Design review of a minibinder against D,D-heptose 1,7-bisphosphate phosphatase

The target was D,D-heptose 1,7-bisphosphate phosphatase from Microbacteriaceae, or possibly one domain of it.

Target sequence: MDTLTQETRRRNTSGRQWCLFLDRDGVINTRIIDGYVRTWEQFAFEPGALEALAVLAQWAPRIVVVTNQQGVGKGLMTAADLDDIHRRMRLEIEGAGGRVDDIRVCPHLVGADCDCRKPAPGMALSYLAQHPEVDAALSVMVGDTESDIEMGRRLGARTGGTMTVRIDAVDDPHADVTFPTLAAFAAAAGPDHSAE

Starting binder sequence: MSDREKVLLAARYYYKRFRNYYVAEFRLGIPITEKQKRAYKEQMDRIVEALKKAGLVEAFLERLKSYLPPEEYEEVKEEVR

Modelled complex:
């Protein structure tokens, strides 16, 4: 039984609340190289992301976006600009049958020495501290960069466990599993159809 | 970032483009929207422009050849030259 099957079964049979922590840029939306998504027009969902989020909504009891948004700290967009992008993103996700339960943002510059910028696990730890009913040791971290995988590793060291999922065309030996798209991950991890 | 790292990043991003489209369309039956096509084209154009400015197009093509089927490689080669 492979790692994904074991981790999926563990969560499916747990009877517990657990959280899927999900990167935004490069996972939900297409990453802008040498720039930032600053307006809704610049925001484009990755192929299959809306369909993936609909599947994941039926599997994960909590879905929380964790995103570094240094564009705010650089003054390239305001917090209100980012809020508008996230509001529209949530509307499209909900319209497709998906769900995002919370969005955690680190707006700081790289040099700000904050505790929330990935790979630091602060955004996830803050959510978990506010939701003690959530089993932190069953967390899942999905991201498209080394920083996301390292965040998941650090989170697991604090919580007792985390499954790390790399979204990449090339296998990441530091992640528990790798999939080329969020849609491919969702198709593999989704609800056990045989249990209906 | 070193020149080699830039070439590897560019080749990986092009390969991810083909994998994303293949998985969505042929494995999952998910159509690709016009907004998605524009977003990928814009990022591909930025990568190609950066490679041309740095004189790395031939190094990029050599690396990418190992990732793509011959017909797809030739298509990319015509796009970037």

All structures and binding outcomes described here were computed, and none was measured.

Design 1 made the substitution K35V in helix 2 of the starting binder, the initial parent. Lys35 had hydrogen-bonded to the backbone of target Trp40 and Phe43 and rested against Ala44. Once K35V was made, the predicted interaction was severely undermined. The binder could not be placed reliably, probably because a short, nonpolar valine could not replace those bonds.

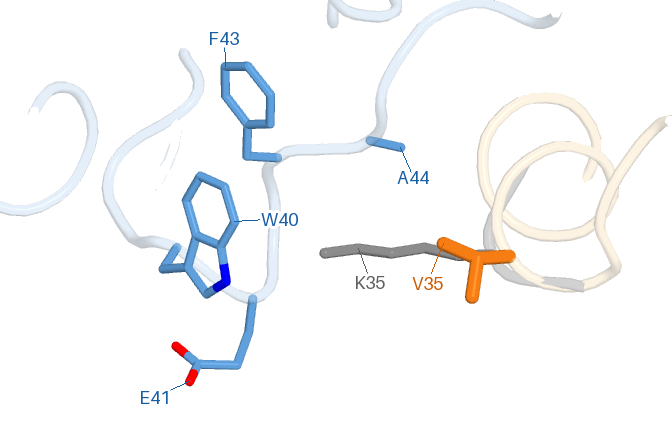
K35V beside target Trp40, Glu41, Phe43 and Ala44, with the old side chain gray, the new one orange and target residues blue. Here and below, any dashes link polar atoms that lie close in one sampled model; only those that persist from model to model count as bonds in the text.

Design 2 combined R12E and Y40K. Arg12, in helix 1, had formed a salt bridge with target Asp168, touched Val170 and lain near the like-charged Arg166. Tyr40, in helix 2, had hydrogen-bonded to target Glu46 and leaned on Pro47. The variant lost much of its predicted affinity and had no dependable pose. Losing the ring beside Pro47 may have mattered, but neither substitution was tested alone.

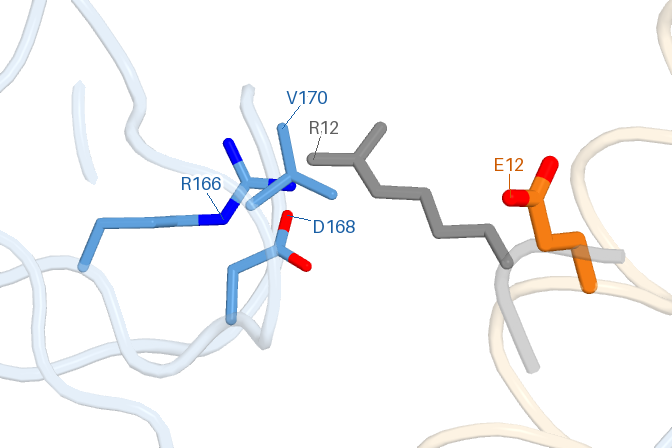
R12E laid onto the parent's pose, near target Arg166, Asp168 and Val170.

Design 3 introduced A24M and L28H in helix 1, where Ala24 had touched target Pro47 and Leu28 had touched target Ala183. With both in place, the binder was expected to bind far worse. Its position was uncertain, leaving no contacts to explain the result, although crowding at Pro47 was one possibility.

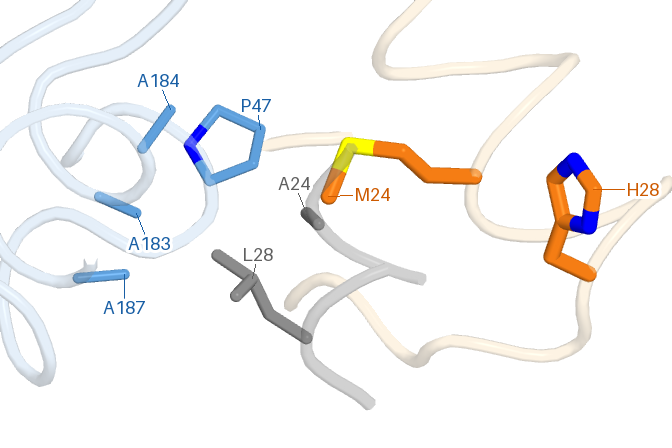
A24M and L28H laid onto the parent's pose, near target Pro47 and Ala183.

Design 4 paired I30S with Q36R. Ile30, in the binder's loop, had lain against target Gly48 and Glu51. Gln36, in helix 2, had hydrogen-bonded to the backbone of target Phe45 and touched Pro47. Once these changes were made, the modelled interaction was greatly weakened. No trustworthy arrangement emerged. Arginine may have been too long for the backbone bond, or serine too small to cover the neighboring surface.

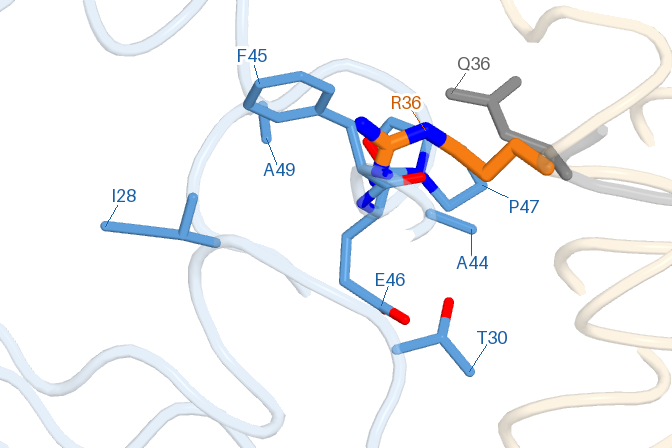
Q36R laid onto the parent's pose, near target Phe45, Glu46 and Pro47.

Design 5 carried R12W and Q43D. Arg12 had paired with target Asp168, while Gln43, in helix 2, had touched target Ile32 and hydrogen-bonded to the backbone of Ile33. The variant's predicted affinity fell sharply, and its placement was unresolved. Tryptophan could not keep the salt bridge, and aspartate was perhaps too short to reach the backbone.

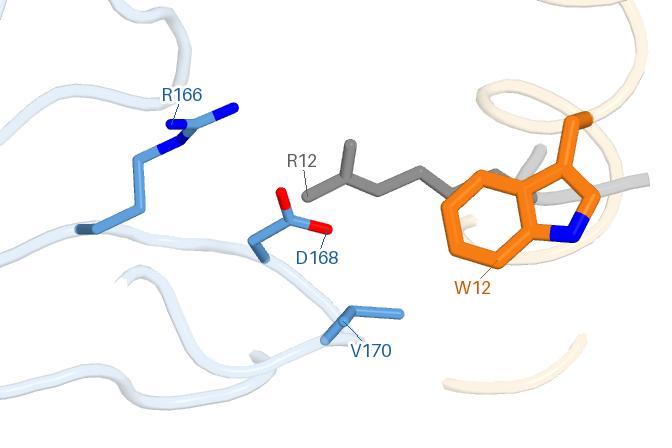
R12W laid onto the parent's pose, near target Arg166, Asp168 and Val170.

Design 6 made N20Y and Q36E. Asn20, in helix 1, had hydrogen-bonded to target Glu46 and touched Thr181, and binder Gln36 had bonded to the backbone of target Phe45. With these substitutions, predicted binding was far worse, and no convincing complex formed. Tyrosine may have been too bulky, or the new glutamate repelled by target Glu46. The starting binder remained the parent.

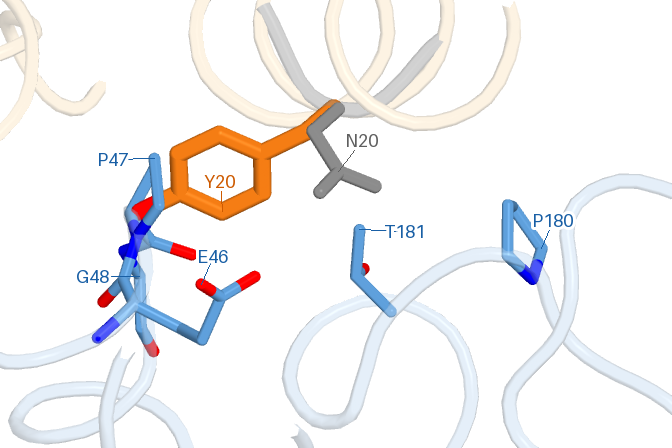
N20Y laid onto the parent's pose, near target Glu46, Pro47 and Thr181.

Design 7 introduced F26E and L28M in helix 1. Phe26 had made no consistent target contact, and Leu28 had rested on target Ala183. Once both were made, the predicted interaction was strengthened, and this design became the parent. Met28 lay against target Glu51, Glu26 had no lasting contact, and binder Tyr40 gained packing against target Glu46. The flexible methionine may have fitted this edge better, but its effect could not be separated from that of F26E.

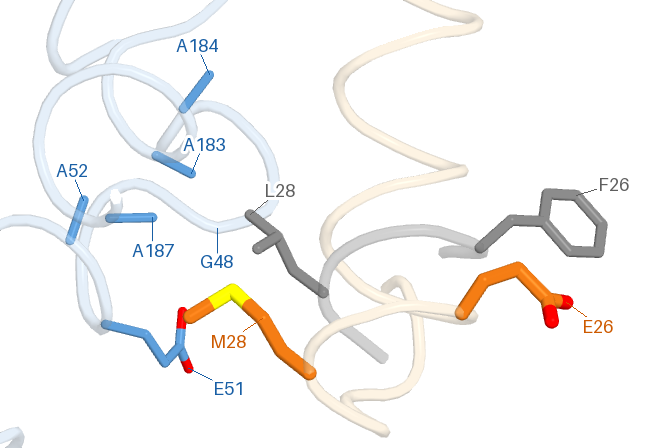
F26E and L28M, shown with target Gly48, Glu51 and Ala183.

Design 8 combined R17L in helix 1 with R46I in helix 2. Arg17 had lacked a regular target partner, while Arg46 had hydrogen-bonded to the backbone of target Ile33. The variant gained greatly in predicted affinity, and both substitutions were carried forward. Leu17 only grazed target Thr30, as Ile46 did target Ile33. Binder Tyr13 gained contact with target Arg31, binder Ile30 reached target Pro47, and binder Tyr40 bonded to the backbone of target Phe45. Helix 1 gave up contacts with target Val170, Pro180 and Thr181. The new side chains' light contacts hardly explained the gain, so removing two long, charged residues may have let the binder seat differently.

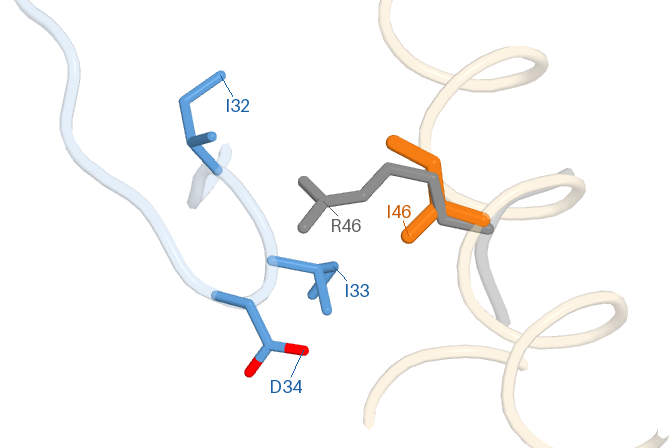
R46I beside target Ile32, Ile33 and Asp34.

Design 9 made I46E and I47M in helix 2. Ile46 had brushed target Ile33, and binder Ile47 had sat against the same residue. With this pair in place, the binder was predicted to bind far worse. Met47 still touched Ile33, but Glu46 held no steady contact. A carboxylate probably suited this hydrophobic spot poorly, though methionine may also have contributed.

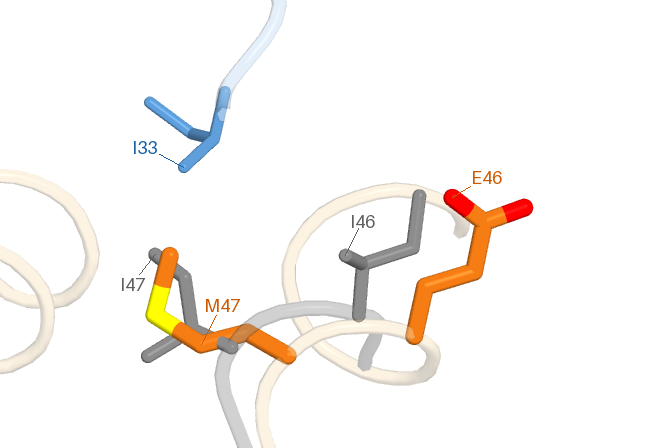
I46E and I47M beside target Ile33.

Design 10 carried Y13Q and A24W in helix 1. Tyr13 had covered target Arg31 and Ile33, and Ala24 had met target Pro47. Once these were made, the computed interaction was weakened. Gln13 kept only the Ile33 contact. Trp24 touched target Pro47 and Gly48, while binder Ile30 lost Pro47. The large ring may have displaced the binder's loop, and losing the tyrosine may have added to the cost.

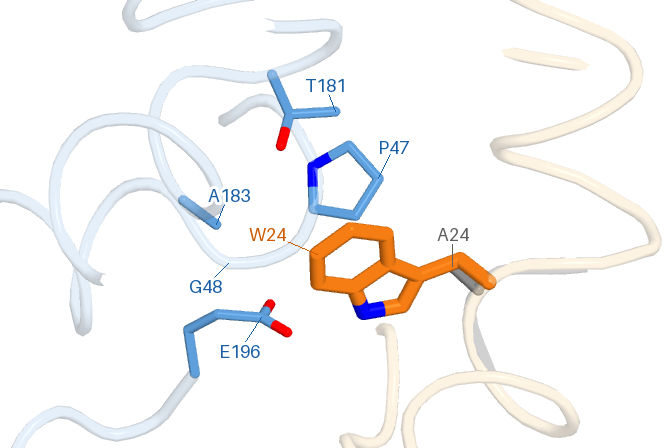
A24W beside target Pro47, Gly48, Thr181 and Ala183.

Design 11 paired R12Y with Q36A. In the parent, Arg12 lay near target Arg166, and Gln36 bonded to the backbone of target Phe45. The variant suffered a large loss of predicted affinity and could not be positioned with confidence. Alanine's inability to make that bond was a plausible cause, although R12Y could not be excluded.

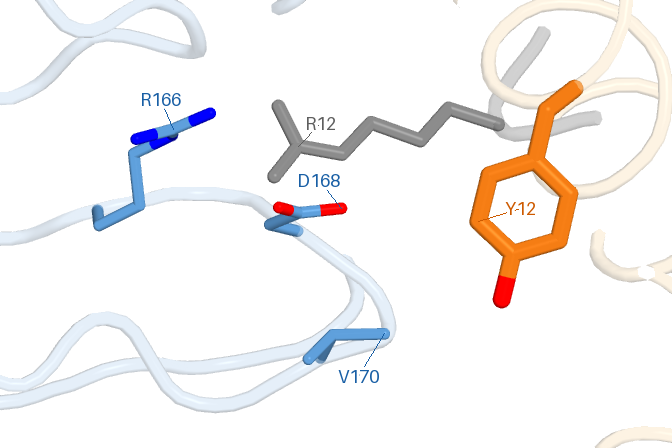
R12Y laid onto the parent's pose, near target Arg166, Asp168 and Val170.

Design 12 made R12D and Y15M in helix 1, changing the arginine near target Arg166 and a tyrosine that rested on target Ala169. With both in place, modelled binding was far worse. Neither new residue kept a stable target contact. Any relief of charge repulsion was apparently outweighed, perhaps by lost aromatic packing or by placing aspartate near target Asp168.

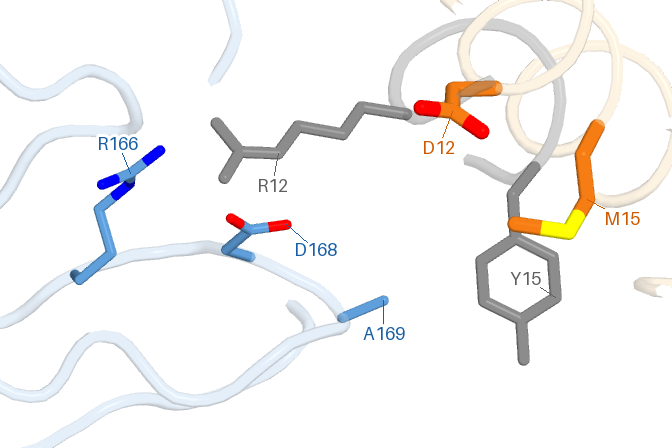
R12D and Y15M, shown with target Arg166, Asp168 and Ala169.

Design 13 combined N20Y with E75A. Asn20 had bonded to target Glu46 and touched Pro47, whereas Glu75, in binder helix 4, had no persistent target contact. Once the two were made, the predicted interaction was badly undermined and the pose was uncertain. Together with design 6, this suggested that tyrosine fitted poorly at position 20, though it was never tested alone.

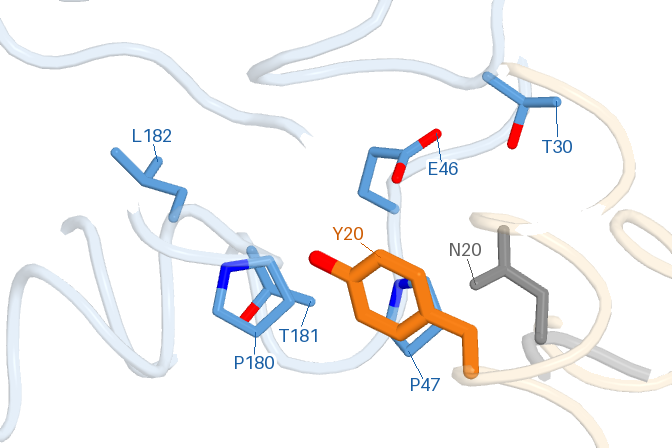
N20Y beside target Thr30, Glu46 and Pro47.

Design 14 introduced K35R and Y67H. Lys35 had bonded to the backbone of target Trp40 and Phe43 and touched Glu41, while Tyr67, in helix 3, had lain on target Val170. The variant's predicted affinity dropped steeply. Arg35 kept the backbone bonds and leaned on Trp40 instead. His67 made no steady contact, and binder Tyr15 lost target Ala169. Weaker packing around Ala169 and Val170 seemed the likelier cause, but arginine could have shared the responsibility.

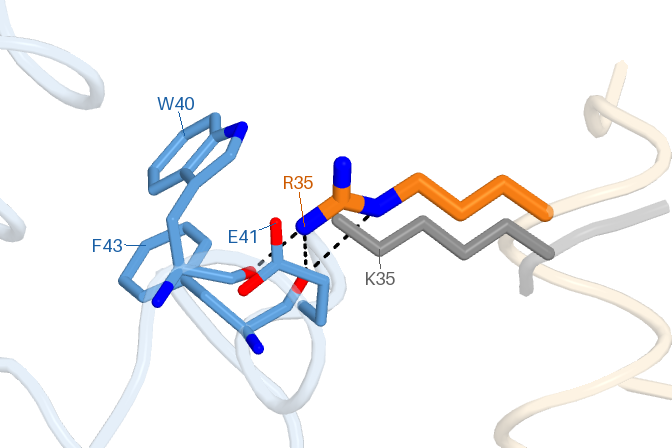
K35R beside target Trp40, Glu41 and Phe43.

Design 15 made A39I in helix 2 of the parent, still design 8. Ala39 had only skimmed target Ala44. With A39I in place, the binder was predicted to bind better, and it became the parent. Ile39 lay against target Gln42 and Ala44, suggesting that the larger hydrophobic side chain filled space that alanine had left open.

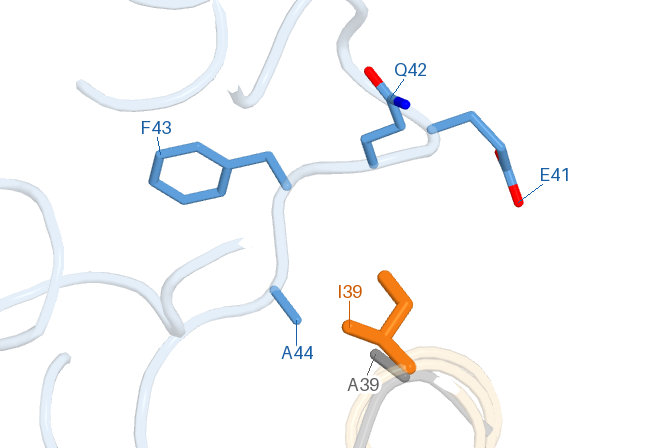
A39I beside target Gln42, Phe43 and Ala44.

Design 16 paired N20D with I39A. Asn20 had engaged target Glu46 and Pro47, and Ile39 had covered target Gln42 and Ala44. Once both were made, the predicted interaction was greatly weakened, with no reliable placement. Design 8 had tolerated Ala39, so the further damage pointed to Asp20, probably repelled by target Glu46.

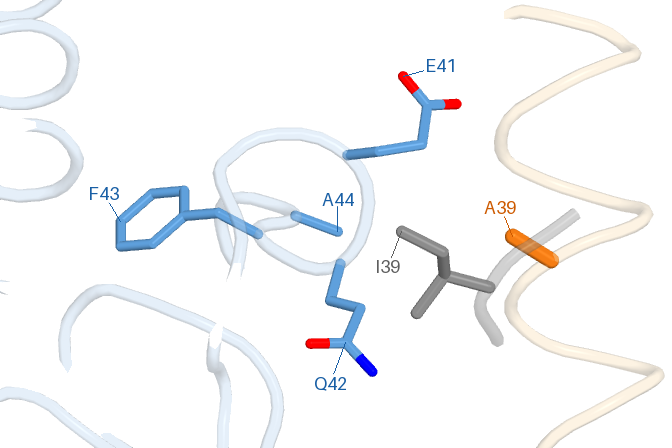
I39A laid onto the parent's pose, near target Gln42 and Ala44.

Design 17 combined I39A with Q43D. Ile39 had met target Gln42 and Ala44, while binder Gln43 had touched target Ile32 and Ile33 and bonded to the latter's backbone. The variant lost much of its predicted affinity, and its pose was unresolved. Ala39 alone had not unseated the binder, which implicated Asp43, a shorter residue lacking glutamine's hydrogen-bond donor.

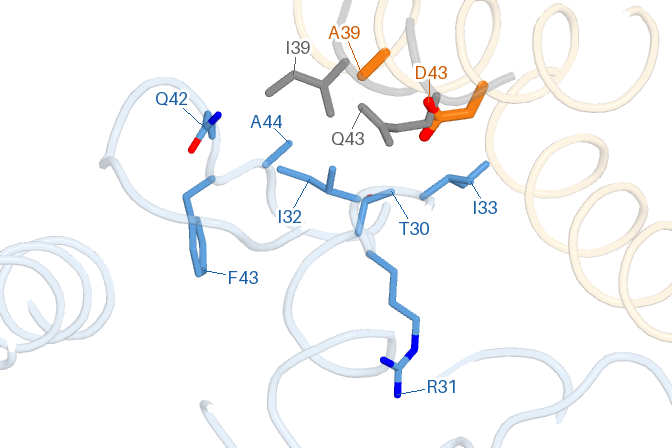
Q43D and I39A, shown with target Ile32, Ile33, Gln42 and Ala44.

Design 15 was the best overall, carrying R17L, F26E, L28M, A39I and R46I. It was predicted to bind far better than the starting binder, and its interface was modelled with confidence.

Final binder sequence: MSDREKVLLAARYYYKLFRNYYVAEERMGIPITEKQKRIYKEQMDIIVEALKKAGLVEAFLERLKSYLPPEEYEEVKEEVR

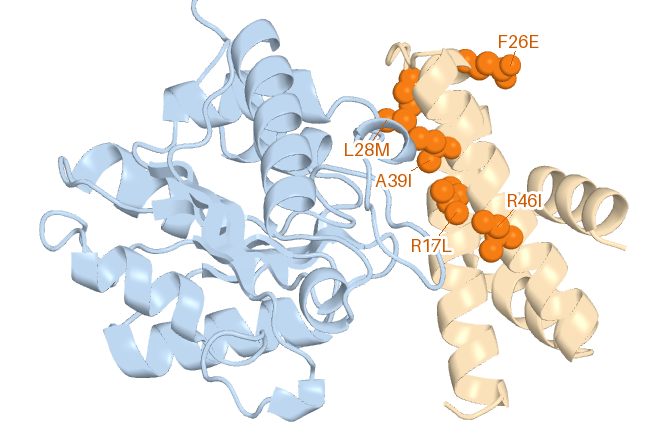
The final complex, with the target pale blue, the binder pale orange and side chains that differ from the start as orange spheres.

The predictions favored a binder that met the target's Trp40 to Pro47 stretch with well-placed hydrogen-bond donors. Binder Lys35, Gln36 and Tyr40 bonded to its backbone, while binder Asn20 and Lys16 engaged target Glu46 through a hydrogen bond and a salt bridge, respectively. Binder Gln43 added a backbone bond at target Ile33.

Around these bonds, the predictions favored hydrophobic packing. Binder Ala24, Ile30, Ile32 and Tyr40 surrounded target Pro47, binder Tyr13, Ile46 and Ile47 covered target Ile33, and binder Tyr15 and Tyr67 met target Ala169 and Val170. Isoleucine at binder position 39 was the only gain traced to a single substitution. The clearest things to avoid were valine at binder position 35 and aspartate at 20 or 43. Bulky residues at 20 or 24, glutamate at 46, and replacement of Arg12, Gln36 or the interface tyrosines were also disfavored, although that evidence came only from paired substitutions.